# A nanobody against a DUF5071 protein, side chain by side chain

Our target is a DUF5071 domain-containing protein from Burkholderiales: MPAAADSSRNPANAVPTDKHDLLGAEIIVASGYPAVHAQLPALLVWMQDINWPVARVLAPFLAGIGAPLADHVRTILASDDPIWTYNVLAYLVSASAPLAMAVEPQLTRLAAQPSQAERDEGVDELARQILATLSAHR

Our starting binder is a 118-residue nanobody: EVQLVESGGGLVQPGGSLRLSCAASGYPVSDYPMGWYRQAPGKGREFVAAIFSDGSTNSADSVKGRFTISRDNSKNTVYLQMNSLRAEDTAVYYCAAVNLALGYPLYWGQGTQVTVSS

Backbone model:
């Protein structure tokens, strides 16, 4: 653990490690972006289950970040976790045209060449909806 | 400046009880979300319980039904009542607070040792 009062500005110490750590989640949100940039991979793990209490606090915050998420989002869209993929598309990518544009090749793969698990979770259909929205705004 | 001082730790038998106190100075405890975390030797920080400005609380599943967080605004103090203590509750317990009006300062106390041993 960090030293007491002198570590008050280190957001790494607030990253939730428990689905009920709403205090940590609220500290992350109050810290804001870009202050929590280094913590984005750990924060995005909470999107694996949107029913987790900390995920419900973190998801609107992450949705507001946009394109700076792109590198981490690409990693998730390439993962073999269709629920995590669906949640990231539904809550983050669909909320930000710049982010959706930054990950358009990955959306194209999900739409054209989904795994069976991705089809079962509706990832392919959601990717098609996002791509259609991008085409309409060009 | 916010300062947090924990007290009330000690050695207790399994099944016993302790009440931890976190005395705050600088701002009223009613203005801050506050919580308790713990760290056992060789482990990372673990969330225990939190109380928010509106009085709502939450706690980790491992302590639900046994630990209760509360506050006394007149004493500017947050408490953790720990009942039915088990060996796995052995840890240093830290009080934490955040001042949301100032951004994200997270304030930590120095910690108080709780040892549950037969």
């Amino acid at each position: 653990m960090p030293a007491a009062a002198d570590s008050s500005r280190n957001p790494a110490n607030a990253v939730p490690t428990d689905k009920h750590d709403l205090l940590g989640a609220e500290i992350i949100v109050a810290s804001g972006y870009p202050a929590v940039h280094a913590q984005l991979p750990a924060l995005l793990v909470w999107m694996q289950d949107i029913n987790w209490p900390v995920a419900r606090v973190l998801a609107p915050f992450l949705a507001g970040i946009g394109a700076p998420l792109a590198d981490h989002v690409r990693t998730i869209l390439a993962s073999d976790d269709p629920i995590w993929t669906y949640n990231v598309l539904a809550y983050l990518v669909s909320a930000s045209a710049p982010l959706a544009m930054a990950v358009e090749p990955q959306l194209t793969r999900l739409a054209a060449q989904p795994s069976q698990a991705e089809r079962d979770e509706g990832v392919d259909e959601l990717a098609r909806q996002i791509l259609a929205t991008l085409s309409a705004h060009r | 400046e916010v300062q947090l001082v924990e007290s009330g730790g000690g050695l207790v038998q399994p099944g016993g009880s302790l009440r931890l106190s976190c005395a705050a100075s600088g701002y009223p405890v009613s203005d801050y979300p506050m919580g308790w975390y713990r760290q056992a030797p060789g482990k990372g920080r673990e969330f225990v319980a939190a109380i928010f400005s509106d009085g709502s609380t939450n706690s980790a599943d491992s302590v639900k039904g046994r630990f209760t967080i509360s506050r006394d605004n007149s004493k500017n103090t947050v408490y953790l009542q720990m009942n039915s203590l088990r060996a796995e509750d052995t840890a240093v317990y830290y009080c934490a607070a955040v001042n949301l009006a100032l951004g994200y300062p997270l304030y930590w106390g120095q910690g108080t040792q709780v040892t549950v041993s037969s």

Numbering runs sequentially along each chain, with no antibody scheme. The site centres on a target loop, Asp18 to Asp21, and the helix after it, which presents hydrophobic Leu22, Leu23 and Ile27 beside acidic Glu26. Target Ser8, Arg9 and Asn13 form one flank.

At the start, the binder's Tyr37, Phe47 and Asp61 meet the loop, its CDR2 covers the two leucines, and its CDR3 reaches Ile27 and the flank.

Nothing here is measured in a lab: both the structures and the effects of mutations are computer predictions. Each mutant is made from the best design so far, our working design, and compared with it.

## The helix face and its flank

Let's begin with G35I, whose predicted affinity for the target is far lower. Gly35, in CDR1, only grazes target Leu23, and with isoleucine there the binder has no reliable placement. A branched side chain may simply need more room than this spot offers.

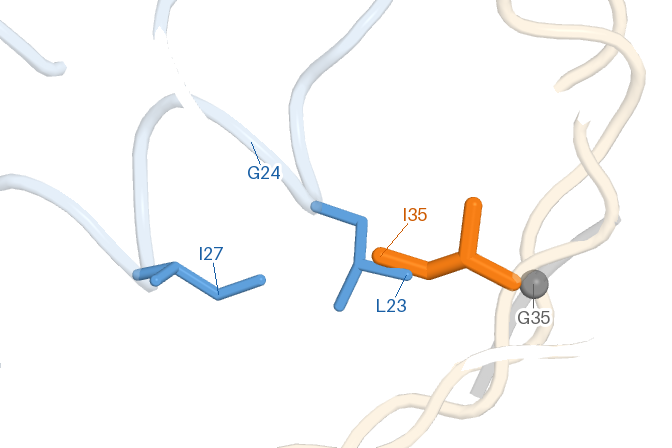
G35I, laid onto the earlier pose, with the old side chain gray, the new one orange, and target Leu23, Gly24 and Ile27 blue. Only one of the repeated predictions is pictured each time, with dashes for its possible hydrogen bonds; the text follows the consensus of the predictions, so the two can differ.

For N58L/L106F, the computed strength of binding shrinks. Binder Asn58 rests on target Leu22, while binder Leu106 touches target Asn13 and Ile27 and shares a backbone hydrogen bond with Ser8. The mutations add hydrophobic surface, but the resulting complex is too uncertain to show which does the harm.

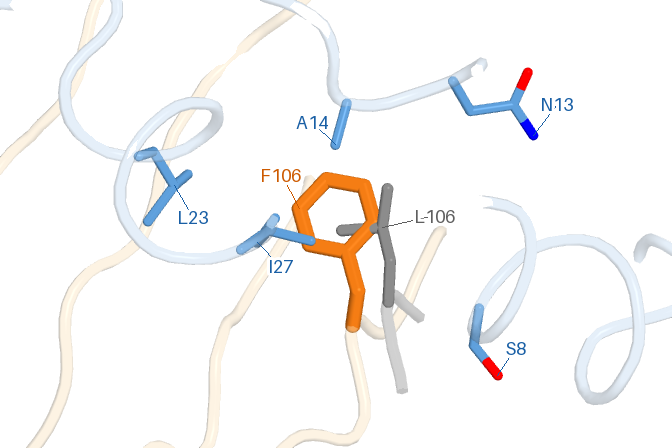
L106F with target Ser8, Asn13, Ala14, Leu23 and Ile27.

The complex bearing Y104D/Y107N is likely looser. Binder Tyr104 lies against target Arg9, Pro11 and Ser31 and hydrogen-bonds to the Arg9 backbone, whereas binder Tyr107 has no steady partner. Losing the ring at 104 is the natural suspect, though the mutations come together and yield no dependable structure.

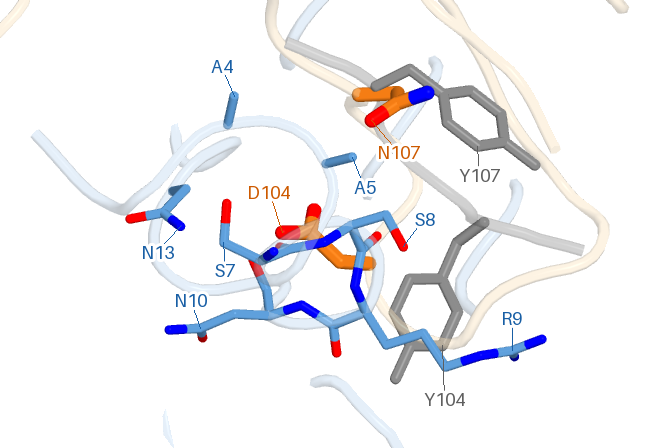
Y104D/Y107N, laid onto the earlier pose, near target residues including Ser8, Arg9 and Asn13.

With A50I/Y104L, predicted affinity is far lower. The binder's small Ala50 sits against target Leu23, so isoleucine may crowd it, while leucine at 104 gives up the aromatic ring and its hydroxyl. The mutant cannot be placed with confidence, and the start remains our working design.

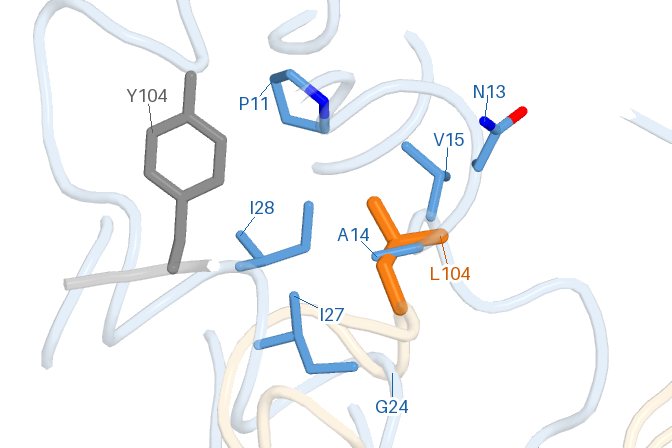
Y104L, laid onto the earlier pose, near target residues including Pro11, Asn13 and Ile27.

## Around target Leu22, Leu23 and Ala30

For A96V, the modelled strength of binding grows. Ala96, at the base of CDR3, hardly reaches target Leu23, but valine nestles against it. Two extra methyl groups plausibly fill a hydrophobic gap. We carry Val96 forward in the working design.

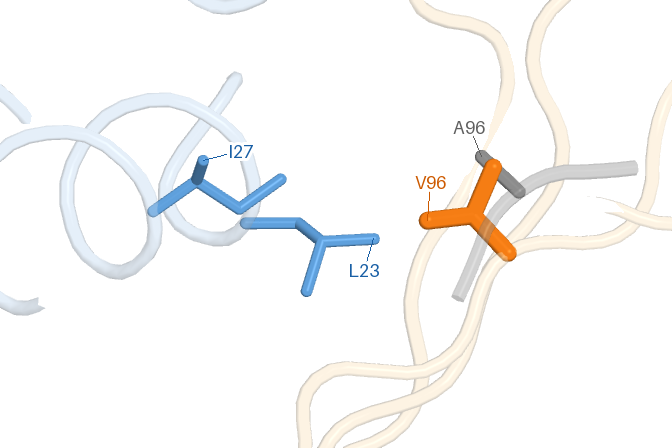
A96V with target Leu23 and Ile27.

The complex with N58S/L100V is likely about as tight as before. Binder Ser58 keeps the contact with target Leu22 and adds a hydrogen bond to the His20 backbone. Binder Val100 loses the contact that leucine makes with target Ala30. These changes could cancel, or each could matter little, and we keep neither.

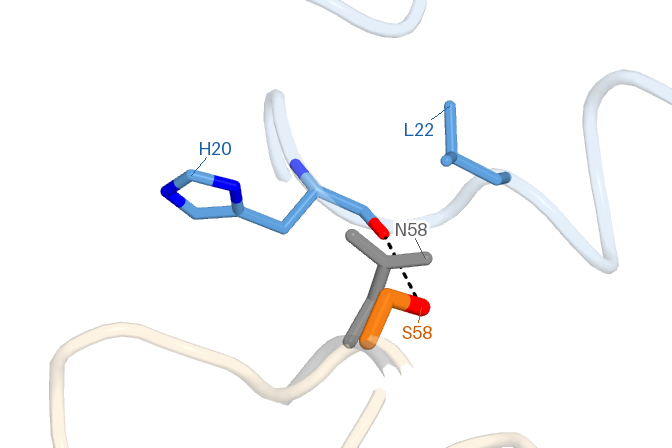
N58S with target His20 and Leu22.

Mutant G103Y has lower predicted affinity. Binder Gly103 brushes target Ala30, and tyrosine instead brushes target Arg9, while binder Pro33 gains contact with target Leu23. Those contacts don't explain the loss. Perhaps CDR3 needs a backbone shape that comes easily to glycine.

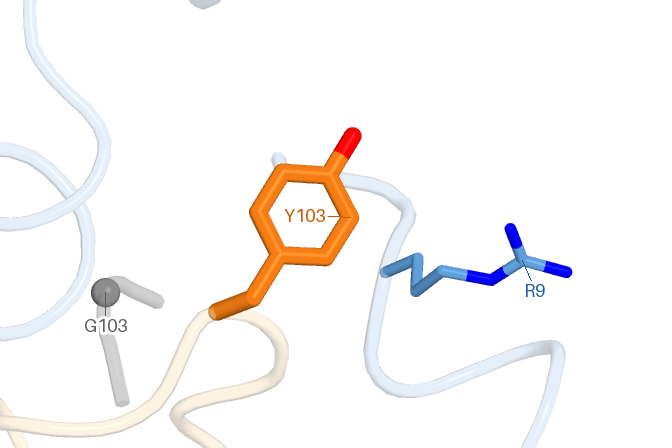
G103Y near target Arg9, with the old binder laid onto the new pose.

For N58S alone, the computed strength of binding persists. Serine again touches target Leu22 and bonds to the His20 backbone, and binder Pro33 settles against target Leu23, all without clear benefit. This suggests that L100V is also roughly neutral in the earlier pair. The working design keeps Asn58.

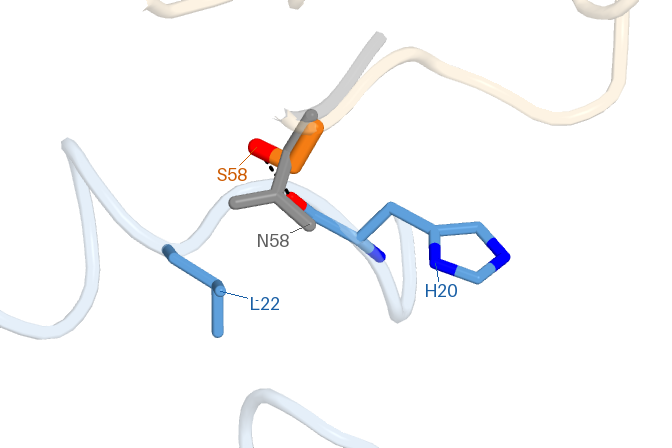
The single mutation N58S beside target His20 and Leu22.

## CDR2, CDR1 and the stretch from target His20 to Glu26

The complex bearing S59P/G103D is likely much looser. Binder Ser59 and Gly103 only skim target His20 and Ala30, respectively, and the mutant has no trustworthy pose. Proline restricts the backbone and removes its amide hydrogen, and replacing glycine restricts it too. Either could disturb the binder's own shape.

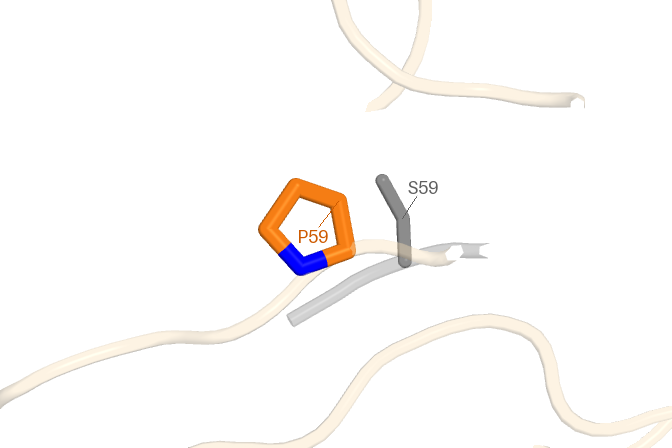
S59P, with no target residue close enough to be drawn.

For F52V/V96A, expected affinity is far lower. Binder Phe52 covers target Leu22, and binder Val96 meets Leu23. Shrinking both probably strips packing from two adjacent leucines, though no convincing complex emerges. We already know alanine fares worse at 96, but we can't isolate the cost of F52V.

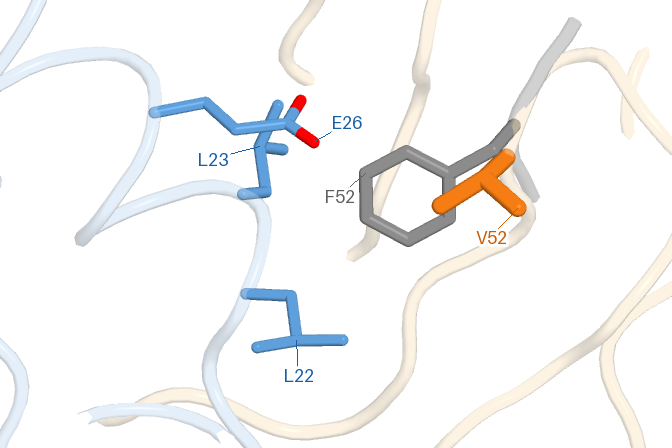
F52V with target Leu22, Leu23 and Glu26.

With P33R, the predicted strength of binding shrinks. Binder Pro33 lightly touches target Leu23, whereas arginine lies along target Glu26 and forms a salt bridge with it. So an attractive new contact can accompany a net loss. Proline's rigidity may help shape CDR1, or arginine may be costly to accommodate here.

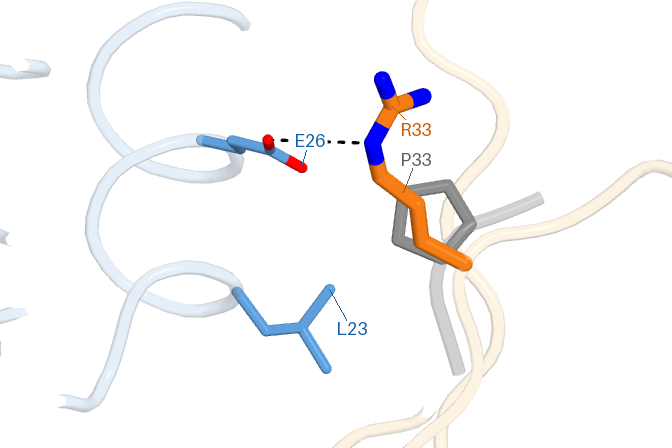
P33R with target Leu23 and Glu26.

The S59H complex is likely no different in strength from that of the working design. Histidine, like serine, makes only glancing contact with target His20. The position seems to have room for a ring without profiting from this one, and we leave the mutation behind.

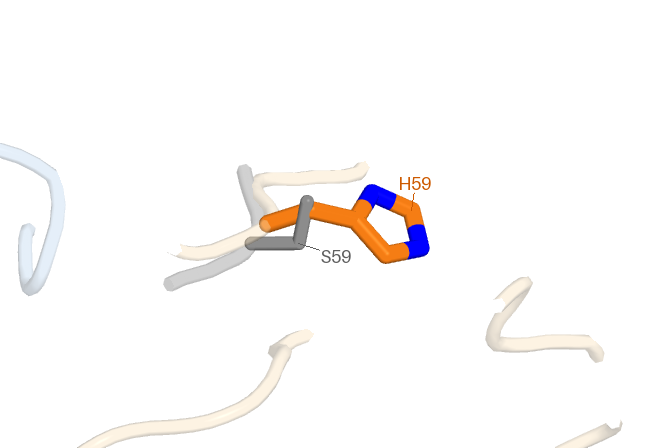
S59H, with no target residue near enough to appear.

Mutant A50M/Y104L has far lower predicted affinity. In the working design, Ala50 meets target Leu23 and Tyr104 leans on target Arg9, while the mutant's placement is unresolved. Methionine is more flexible than isoleucine but may still be too large. Notice that both mutants at 50 also carry Y104L, which could account for both losses.

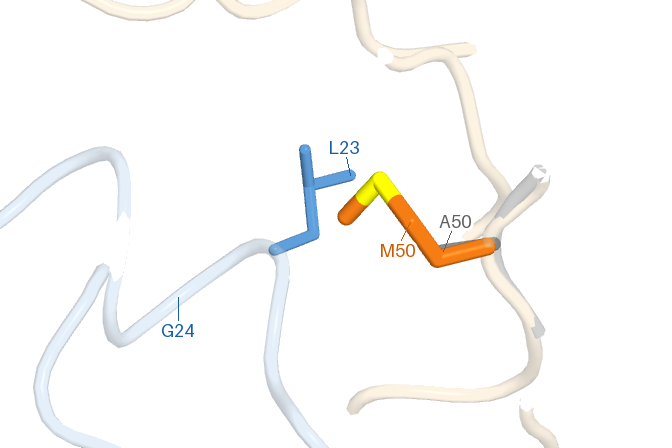
A50M, laid onto the earlier pose, with target Leu23 and Gly24.

## CDR3 along the target helix

For L106S, the modelled strength of binding grows. Serine, though smaller and polar, keeps leucine's contact with target Ile27, and the gains appear around it. Binder Val98 now meets target Glu26, binder Tyr104 hydrogen-bonds to target Arg9, and binder Pro105 rests on target Ala30. Removing bulk may let CDR3 seat more closely. Ser106 joins Val96 in the working design.

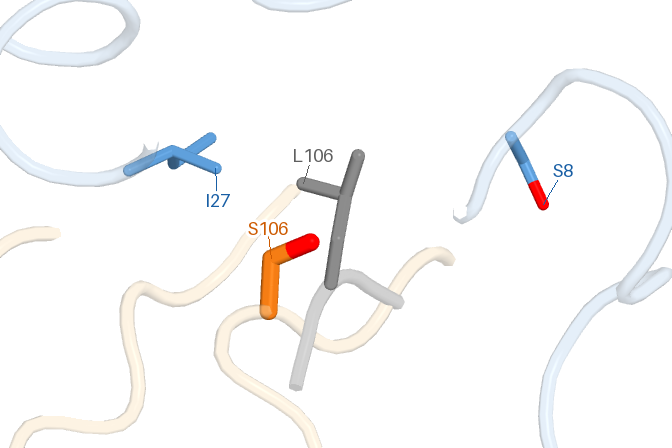
L106S with target Ser8 and Ile27.

The complex bearing S59Y/L100R is likely tighter. Binder Tyr59 grazes target His20 just as serine does. At binder position 100, leucine's faint touch on target Ala30 gives way to a salt bridge between arginine and target Glu26. That charge pairing is the more visible explanation, but neither mutation is tested alone. We keep both.

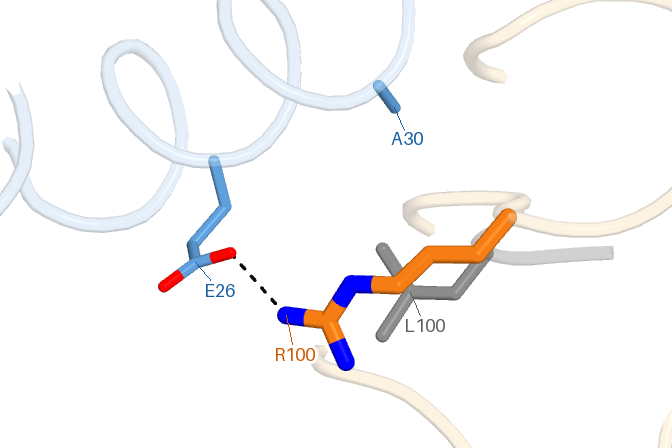
L100R with target Glu26 and Ala30.

## The interface as a whole

The best design carries S59Y/A96V/L100R/L106S: EVQLVESGGGLVQPGGSLRLSCAASGYPVSDYPMGWYRQAPGKGREFVAAIFSDGSTNYADSVKGRFTISRDNSKNTVYLQMNSLRAEDTAVYYCVAVNRALGYPSYWGQGTQVTVSS

It is predicted to bind far better than the start, with moderate confidence in the modelled interface.

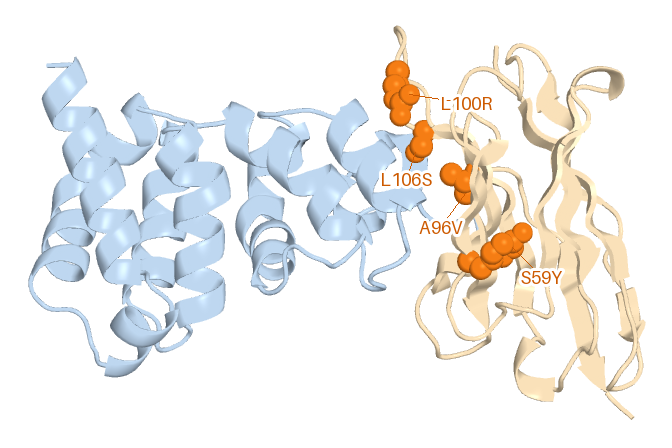
The whole final complex, with the target pale blue, the binder pale orange and the side chains that differ from the start as orange spheres.

So what does this target want? The predictions favor closely fitted hydrophobic side chains over its helix: binder Phe52 on target Leu22, and binder Ala50, Val96 and Val98 around target Leu23, with Val98 also reaching Ile27. At target His20 and Asp21, the binder's Tyr37, Phe47 and Asp61 supply aromatic packing and hydrogen bonds, although no mutant tests them. Either asparagine or serine suits binder position 58.

In CDR3, the predictions favor a small serine at 106 and designs with Tyr104 against target Arg9. They also favor the design that reaches target Glu26 with Arg100, accompanied by Tyr59.

They argue against arginine at binder position 33, despite its salt bridge to that same glutamate, and against bulky replacements for Gly35 or Gly103. On the less direct evidence of paired mutations, they also advise caution about enlarging the binder's Ala50, removing its rings at 52 or 104, or placing proline at 59 or phenylalanine at 106.